Shaping a nanobody against a DUF971 domain-containing protein

How does a binder grip a surface where greasy and charged groups sit side by side? That is the problem posed by this site on a DUF971 domain-containing protein from Balneolaceae. Its strands mix leucines with acidic side chains and a lysine, and covering a charge costs energy unless something replaces the surrounding water. All structures and binding outcomes here are computed, not measured.

The target sequence is: MEPSTTPAGLEIDNENQKMLIEWGDGHLSVYPLYGLRKNCPCVVCRGGHSQMNKFEPEAFFEKDPARMEITSVKQIGNHALQITWHDGHDTGMYRWSTLRELDPENHKELDQ

The starting nanobody is: EVQLVESGGGLVQAGGSLRLSCVASGITLSNNELAWYRQPPGNERDWVATIYEKYTFYADSVKGRFTVSRDNAKNTLYLQMNSLEPEDTATYYCWDYDNKIWGQGTLVTVSS

Here is the predicted structure of the unmutated complex.
Amino acid sequence: MEPSTTPAGLEIDNENQKMLIEWGDGHLSVYPLYGLRKNCPCVVCRGGHSQMNKFEPEAFFEKDPARMEITSVKQIGNHALQITWHDGHDTGMYRWSTLRELDPENHKELDQ
Amino acid sequence: EVQLVESGGGLVQAGGSLRLSCVASGITLSNNELAWYRQPPGNERDWVATIYEKYTFYADSVKGRFTVSRDNAKNTLYLQMNSLEPEDTATYYCWDYDNKIWGQGTLVTVSS
């Protein structure tokens, strides 16, 4: 596995509304929870049967985001993270490679 | 002018301990994302540990043996290295992600 998509550490900070991933190459990604929720990769969240499956990284820069809370996380094999949200939603499998690509630092141009 | 200067390296027997220091001048380290990297002889620079706000992260190879910390009053980043192994032999560098600056490095040699 590539170090840049291999998690070395994970922190959930519901108080400050962020999730942090330190990668094996030493890069730290910081994800506002609202953006993670809006970018849930599950079929329902991506528009289902006929809708877009495009991620929306602009959600990480929402100026007054709704508060979100993570109740638990579970690693799925070596390739993905399952997040359980406060409302019980847990059907999204966030691949590590997808999380690295969605890193808000890669999308700074979307910060208004 | 911004500078990072590492110190505390030296020769130590396997099983021993060292504490590295990285003193900053020209900047304040207090909330910066700071890291230690190491470059073993003839190899690439590898990530070792990161501190960001209250969060700390470690490479698997050093977890439980190394502790990263900072002392804001002294504007200094530390790496406490315990239970040293010959494989820890490297030049150790501090890195400030916010200012994009490396230190000059301090050599650690761990003998059998």

Numbering runs sequentially along each chain, not by an antibody scheme. Each trial alters the template, meaning the best design so far, and is compared with it. Substitutions are always in the binder, whose variable loops are CDR1, CDR2 and CDR3.

Trial 1. What does Y55→N do in CDR2? Prediction: binding is weaker. Y55 lies against target E11, D13, K18 and L20 and hydrogen-bonds to D13. The variant has no reliable placement on the target, perhaps because asparagine is too small to cover this patch.

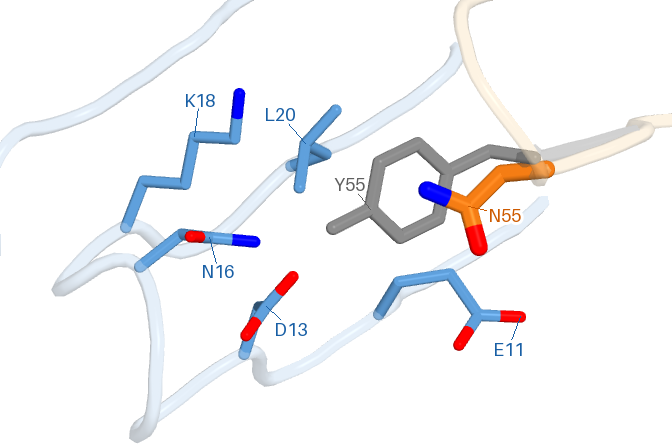
Y55→N laid onto the template's pose near target E11, D13, K18 and L20, with the old side chain gray, the new one orange and target residues blue. Throughout, dashed lines are the polar contacts of just the one model drawn; only those that persist from model to model count as bonds in the text.

Trial 2. How does Y97→R in CDR3 fare? Prediction: the effect is positive. The tyrosine's hydrogen bond to the backbone of target G26 gives way to a salt bridge with E105, on a target helix. Pairing opposite charges plausibly explains the gain, and R97 enters the template.

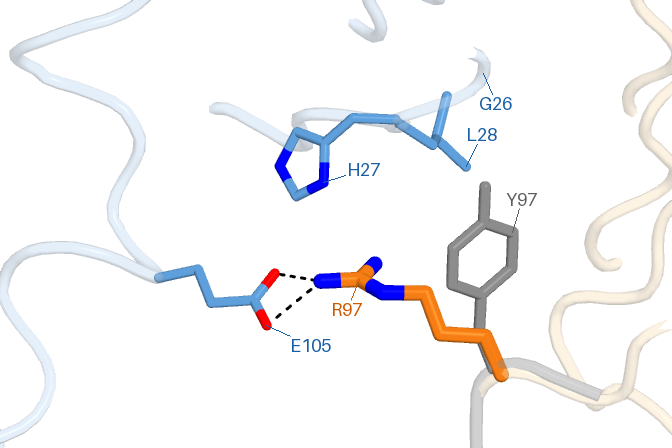
Y97→R near target G26 and E105.

Trial 3. What follows from F57→H/R97→T, in CDR2 and CDR3? Prediction: computed binding goes down sharply. In the template, F57 rests on target G9, E11, E22 and L28, while R97 pairs with E105. The variant cannot be placed with confidence. A more polar ring and the removal of a charge are both possible causes, and this trial cannot separate them.

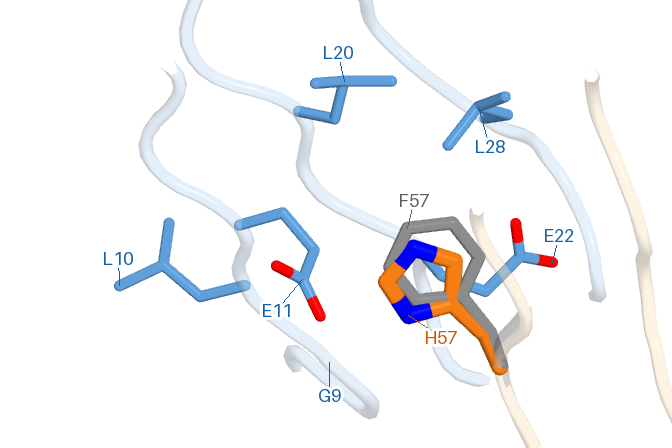
F57→H laid onto the template's pose near target G9, E11, E22 and L28.

Trial 4. What happens with Y52→F/Y55→F, which removes the hydroxyls from these CDR2 rings? Prediction: the pair is harmless, with about the same result. F52 still touches target L20 and L28. F55 stays against E11, D13 and L20 but loses the K18 contact and the hydrogen bond to D13. Binder K54 also loses its salt bridge to D13, and binder E53 now lies near that like charge. The rings may be doing most of the work here. The template is unchanged.

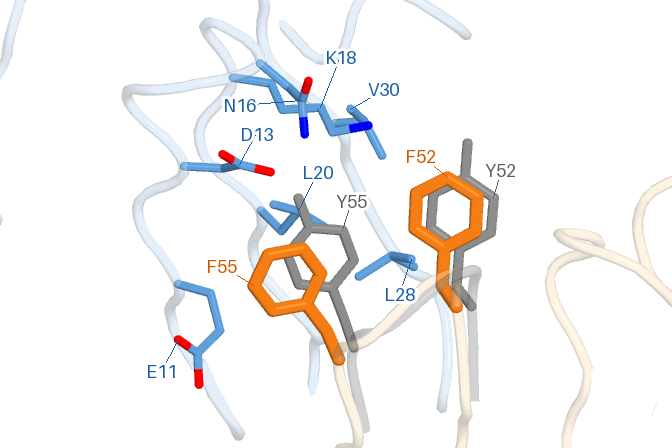
Y52→F/Y55→F near target E11, D13, L20 and L28.

Trial 5. And Y52→E/Y55→N at the same positions? Prediction: binding is much weaker. Both rings are gone, and no dependable pose emerges. Glutamate is probably a poor partner for target L20 and L28, which Y52 covers, although Y55→N is already unfavorable alone.

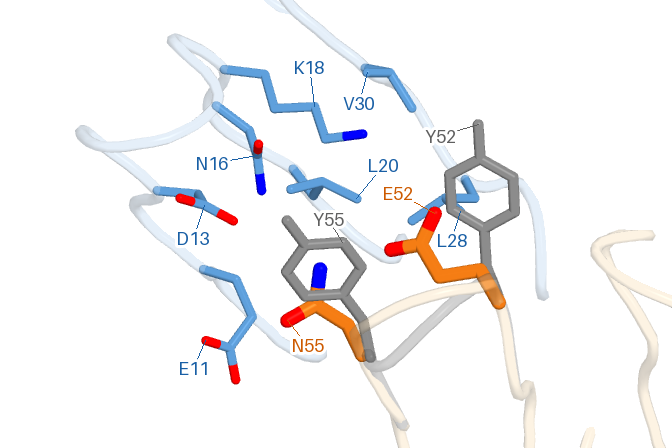
Y52→E/Y55→N laid onto the template's pose near target D13, K18, L20 and L28.

Trial 6. What is the effect of E33→Y in CDR1? Prediction: it is negative. E33 touches target L28 and sits near the like charge of E22. Tyrosine keeps the L28 contact and hydrogen-bonds to E22 and the G26 backbone, but binder R97 loses its salt bridge to E105. The larger ring may disturb its neighbors, so new hydrogen bonds need not mean a net gain.

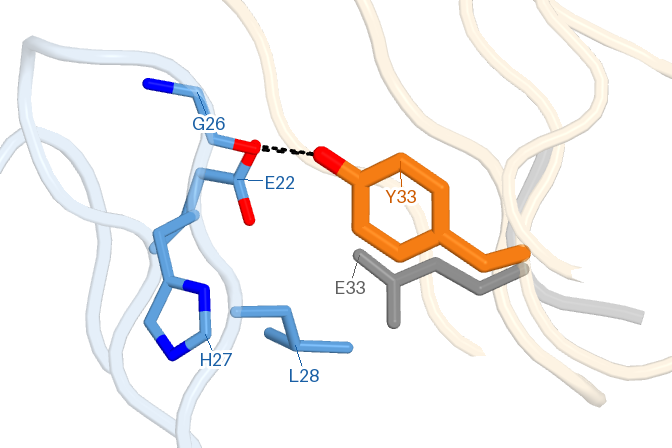
E33→Y near target E22, G26 and L28.

Trial 7. How does Y52→L/Y55→L compare? Prediction: the pair is very harmful. The tyrosines' contacts around target L20 give way to an uncertain pose. Since paired phenylalanines are tolerated in this template, greasiness alone seems insufficient, and at least one position probably needs a broad, flat ring.

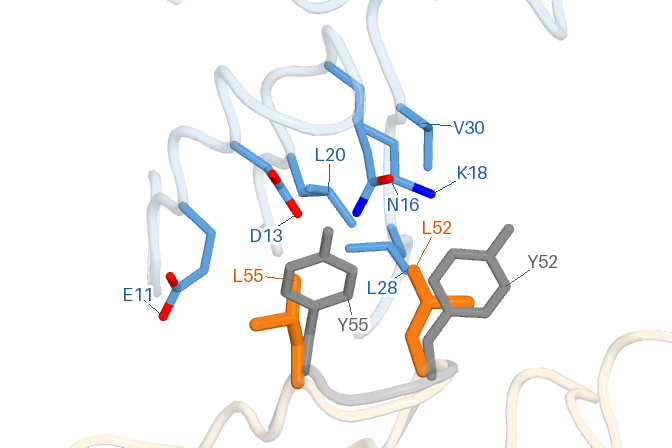
Y52→L/Y55→L laid onto the template's pose near target E11, D13, L20 and L28.

Trial 8. What does T28→D do in CDR1? Prediction: binding is essentially unchanged. Neither side chain makes a lasting contact with the target, so the added charge is probably too distant to matter. The template keeps T28.

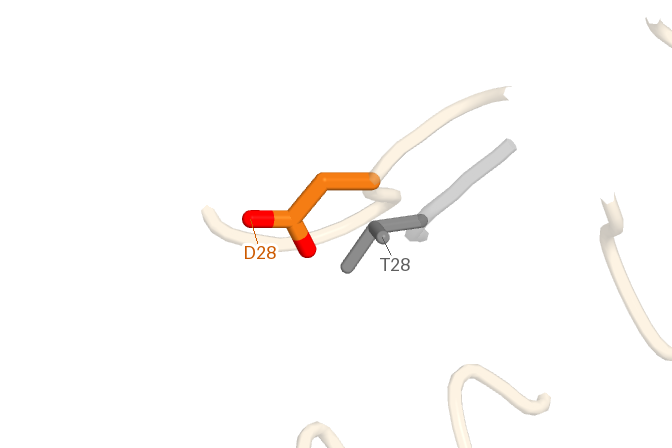
T28→D, with no target residue close enough to draw.

Trial 9. What comes of F57→V in CDR2? Prediction: computed binding drops steeply. The phenyl ring spans target G9, E11, E22 and L28, and with valine the binder finds no trustworthy position. Glycine has no side chain and leaves room above the strand, which a short, branched residue probably cannot fill.

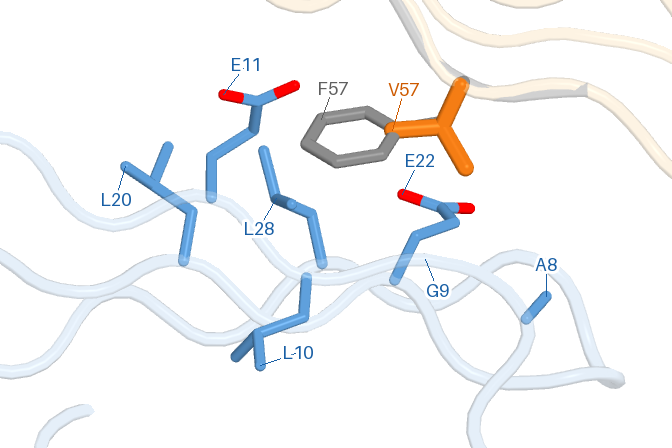
F57→V laid onto the template's pose near target G9, E11, E22 and L28.

Trial 10. How does L34→N in CDR1 turn out? Prediction: it is helpful. Neither residue touches the target consistently, and the only contact change is that framework W47 loses its hydrogen bond to target E22. The contacts do not explain the gain, though an effect on loop shape is possible. N34 joins the template.

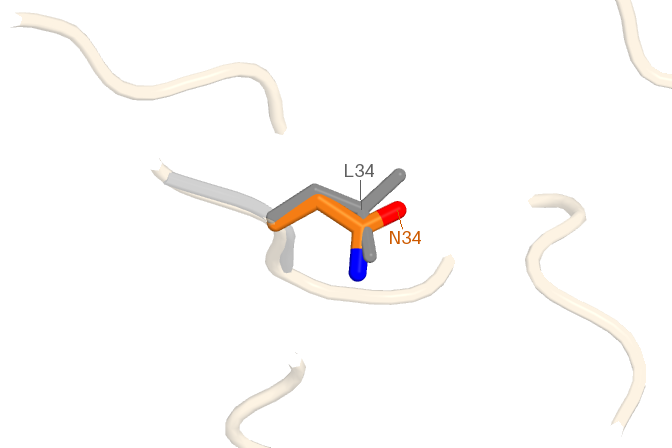
L34→N, with no target residue near enough to be shown.

Trial 11. What about R97→S in CDR3? Prediction: computed binding goes up. Serine gives up the salt bridge to target E105 and makes no regular contact of its own. Elsewhere, binder W47 regains its hydrogen bond to E22 and Y52 reaches target V30, while binder K63 loses its bond to the A8 backbone. The small residue may let the binder settle differently, and the salt bridge appears dispensable. S97 is carried forward.

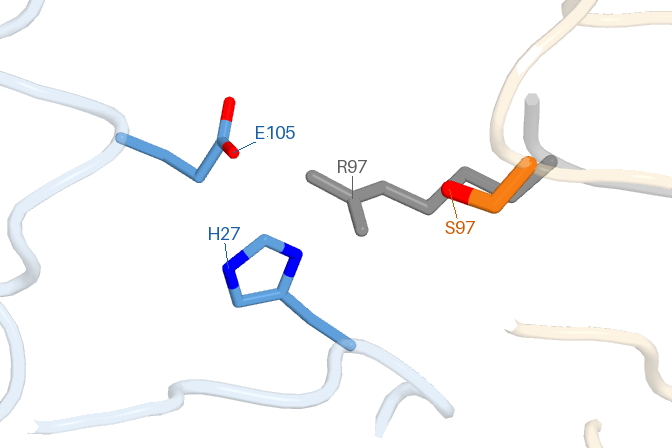
R97→S near target H27 and E105.

Trial 12. What does T50→Y do in CDR2? Prediction: the effect is strongly negative. T50 hydrogen-bonds to target E22, whereas the tyrosine variant has no well-defined pose. Tyrosine also offers a hydroxyl, but on a ring that is probably too bulky for this spot.

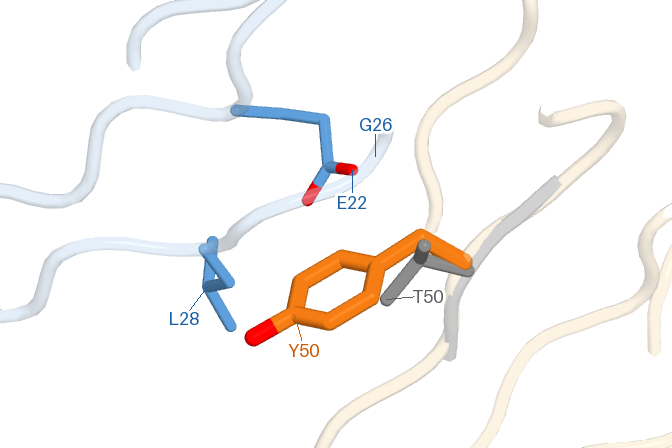
T50→Y laid onto the template's pose near target E22, G26 and L28.

Trial 13. And T50→V? Prediction: binding is weaker. Valine is about the size of threonine and touches target E22, but cannot hydrogen-bond to it. Together, the substitutions at position 50 suggest that this carboxylate prefers a partner that is both small and polar.

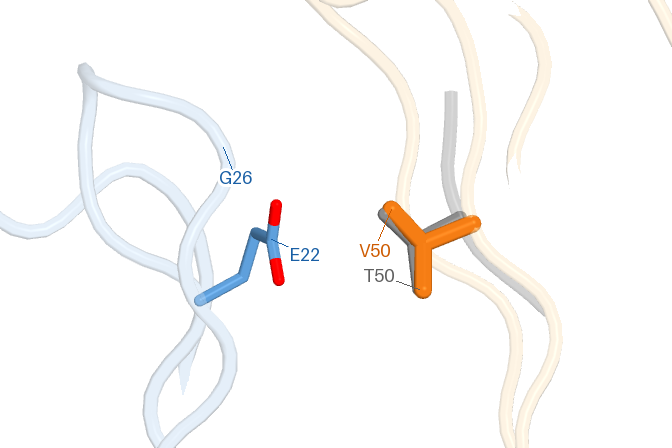
T50→V near target E22 and G26.

Trial 14. How does Y52→D fare in CDR2? Prediction: it is severely harmful. Y52 now covers target L20, L28 and V30, and with aspartate the placement becomes unreliable. A short, charged side chain would cover little of this hydrophobic patch and be costly to bury there.

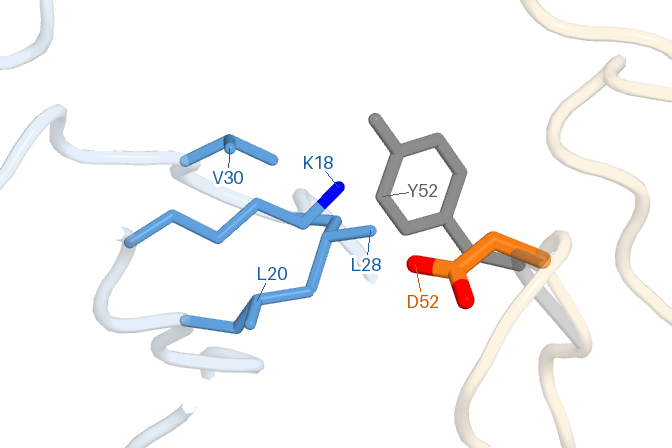
Y52→D laid onto the template's pose near target L20, L28 and V30.

Trial 15. What follows from K54→Y in CDR2? Prediction: computed binding goes down. The salt bridge to target D13 is exchanged for hydrogen bonds to D13 and N16, and binder K63 recovers its bond to the A8 backbone. Neutral bonds may not compensate for removing a positive charge beside an acidic surface.

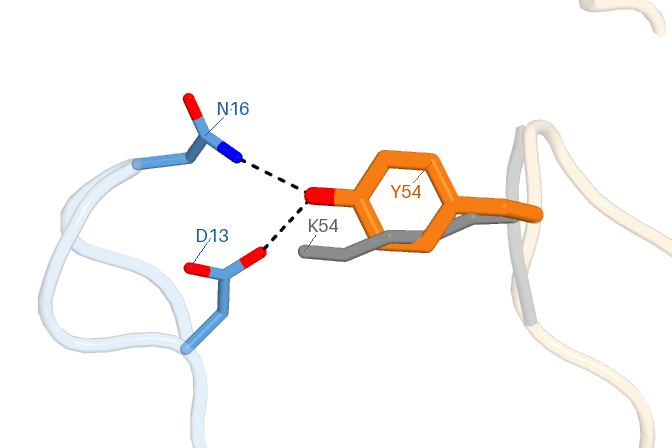
K54→Y near target D13 and N16.

Trial 16. What happens with F57→I? Prediction: binding is far weaker. The ring's contacts with target G9, E11, E22 and L28 again give way to a doubtful pose. Isoleucine is larger than valine but still branched, which suggests that flat shape matters here as well as hydrophobicity.

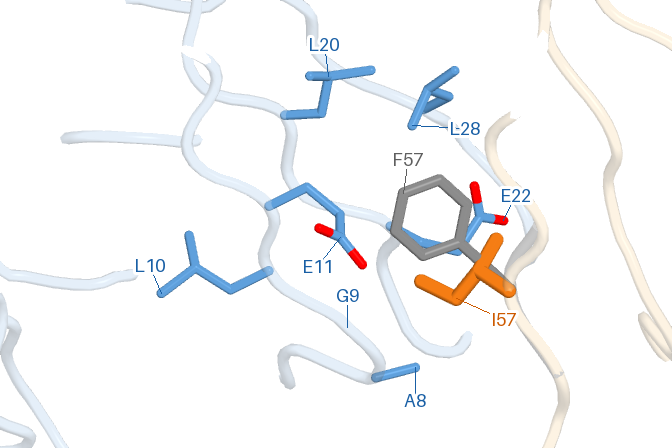
F57→I laid onto the template's pose near target G9, E11, E22 and L28.

Trial 17. What does E33→P/Y55→F do, across CDR1 and CDR2? Prediction: binding is stronger. Proline keeps the contact with target L28 and removes the negative charge beside E22. F55 stays on E11, D13 and L20, without the K18 contact or the hydrogen bond to D13. Binder Y37 gains a hydrogen bond to the target D25 backbone, and F57 reaches L20. Against that, binder W47 loses its bond to E22, K54 loses its salt bridge, and E53 sits near the like charge of D13. Less repulsion at E22 and closer packing could explain the gain, but neither substitution is tested alone. Both enter the template.

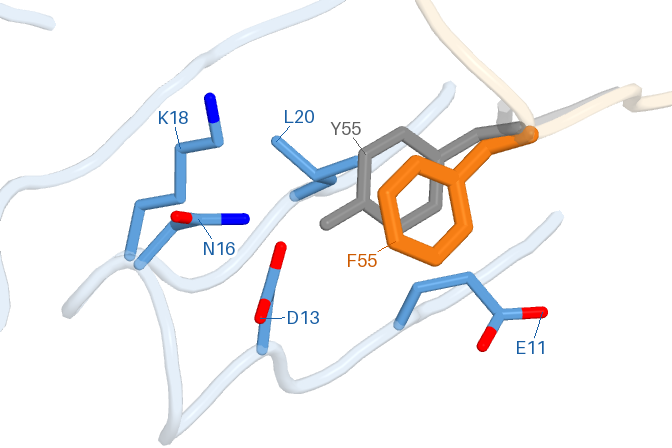
Y55→F near target E11, D13 and L20.

Trial 18. How does Y52→F behave on this template? Prediction: the effect is large and negative. Phenylalanine still touches target L20, L28 and V30, and the only contact lost is between binder F57 and L20. That hardly explains so large a drop. The same pair of phenylalanines at 52 and 55 is tolerated in trial 4, so the hydroxyl's value seems to depend on the rest of the binder.

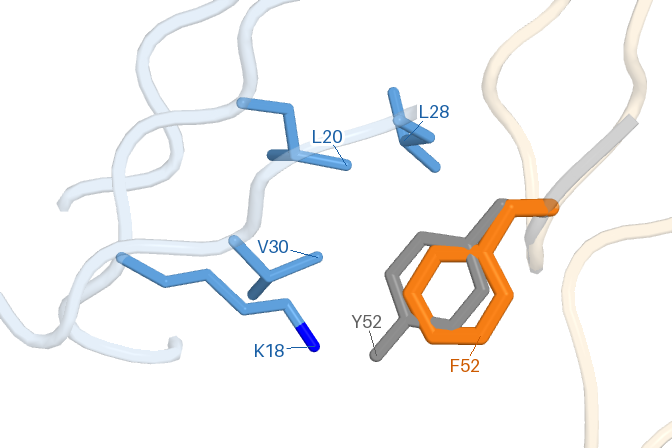
Y52→F near target L20, L28 and V30.

Trial 19. What is the result of F57→Y? Prediction: computed binding falls markedly. Tyrosine retains the contacts with target G9, E11, E22 and L28 but loses L20. The extra hydroxyl may push the ring out of a snug fit, consistent with a position sensitive to both shape and polarity.

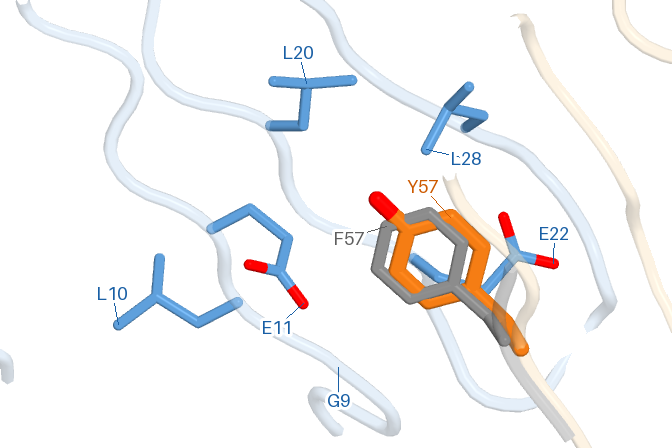
F57→Y near target G9, E11, L20, E22 and L28.

The best design is the template from trial 17, which differs from the start by E33→P/L34→N/Y55→F/Y97→S. Its predicted binding is far stronger than that of the starting nanobody, and its interface is modelled with confidence.

Its sequence is: EVQLVESGGGLVQAGGSLRLSCVASGITLSNNPNAWYRQPPGNERDWVATIYEKFTFYADSVKGRFTVSRDNAKNTLYLQMNSLEPEDTATYYCWDSDNKIWGQGTLVTVSS

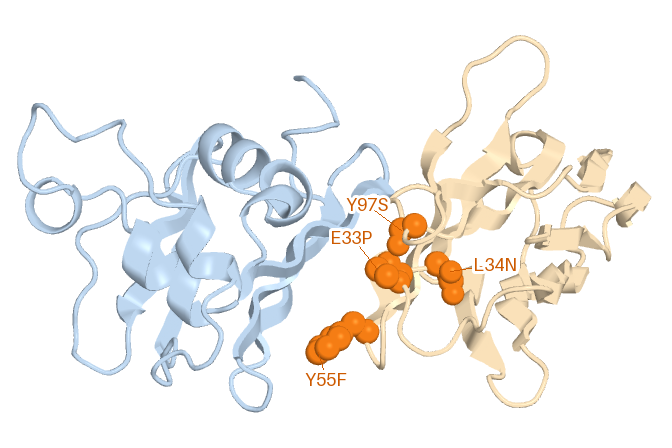
The final complex, with the target pale blue, the binder pale orange and side chains that differ from the start as orange spheres.

What, then, does this target want? The predictions favor CDR2 rings gathered around target L20: tyrosine at 52 over L20, L28 and V30, an aromatic at 55 against E11 and D13, and specifically phenylalanine at 57 across G9, E11, E22 and L28. They favor a small hydrogen-bond donor at 50 for E22, and lysine over tyrosine at 54, although its salt bridge is absent from the final model. Binder E53 pairs with target K18, while framework W47 and Y37 engage the region around D25, but these positions are untested.

Around that core, the predictions favor proline at 33 together with F55, asparagine at 34 and serine at 97. They argue against acids at 52, shrinking the CDR2 rings, bulk at 50 and tyrosine at 33 or 57. Even removing the hydroxyl of Y52 is best avoided in the final design.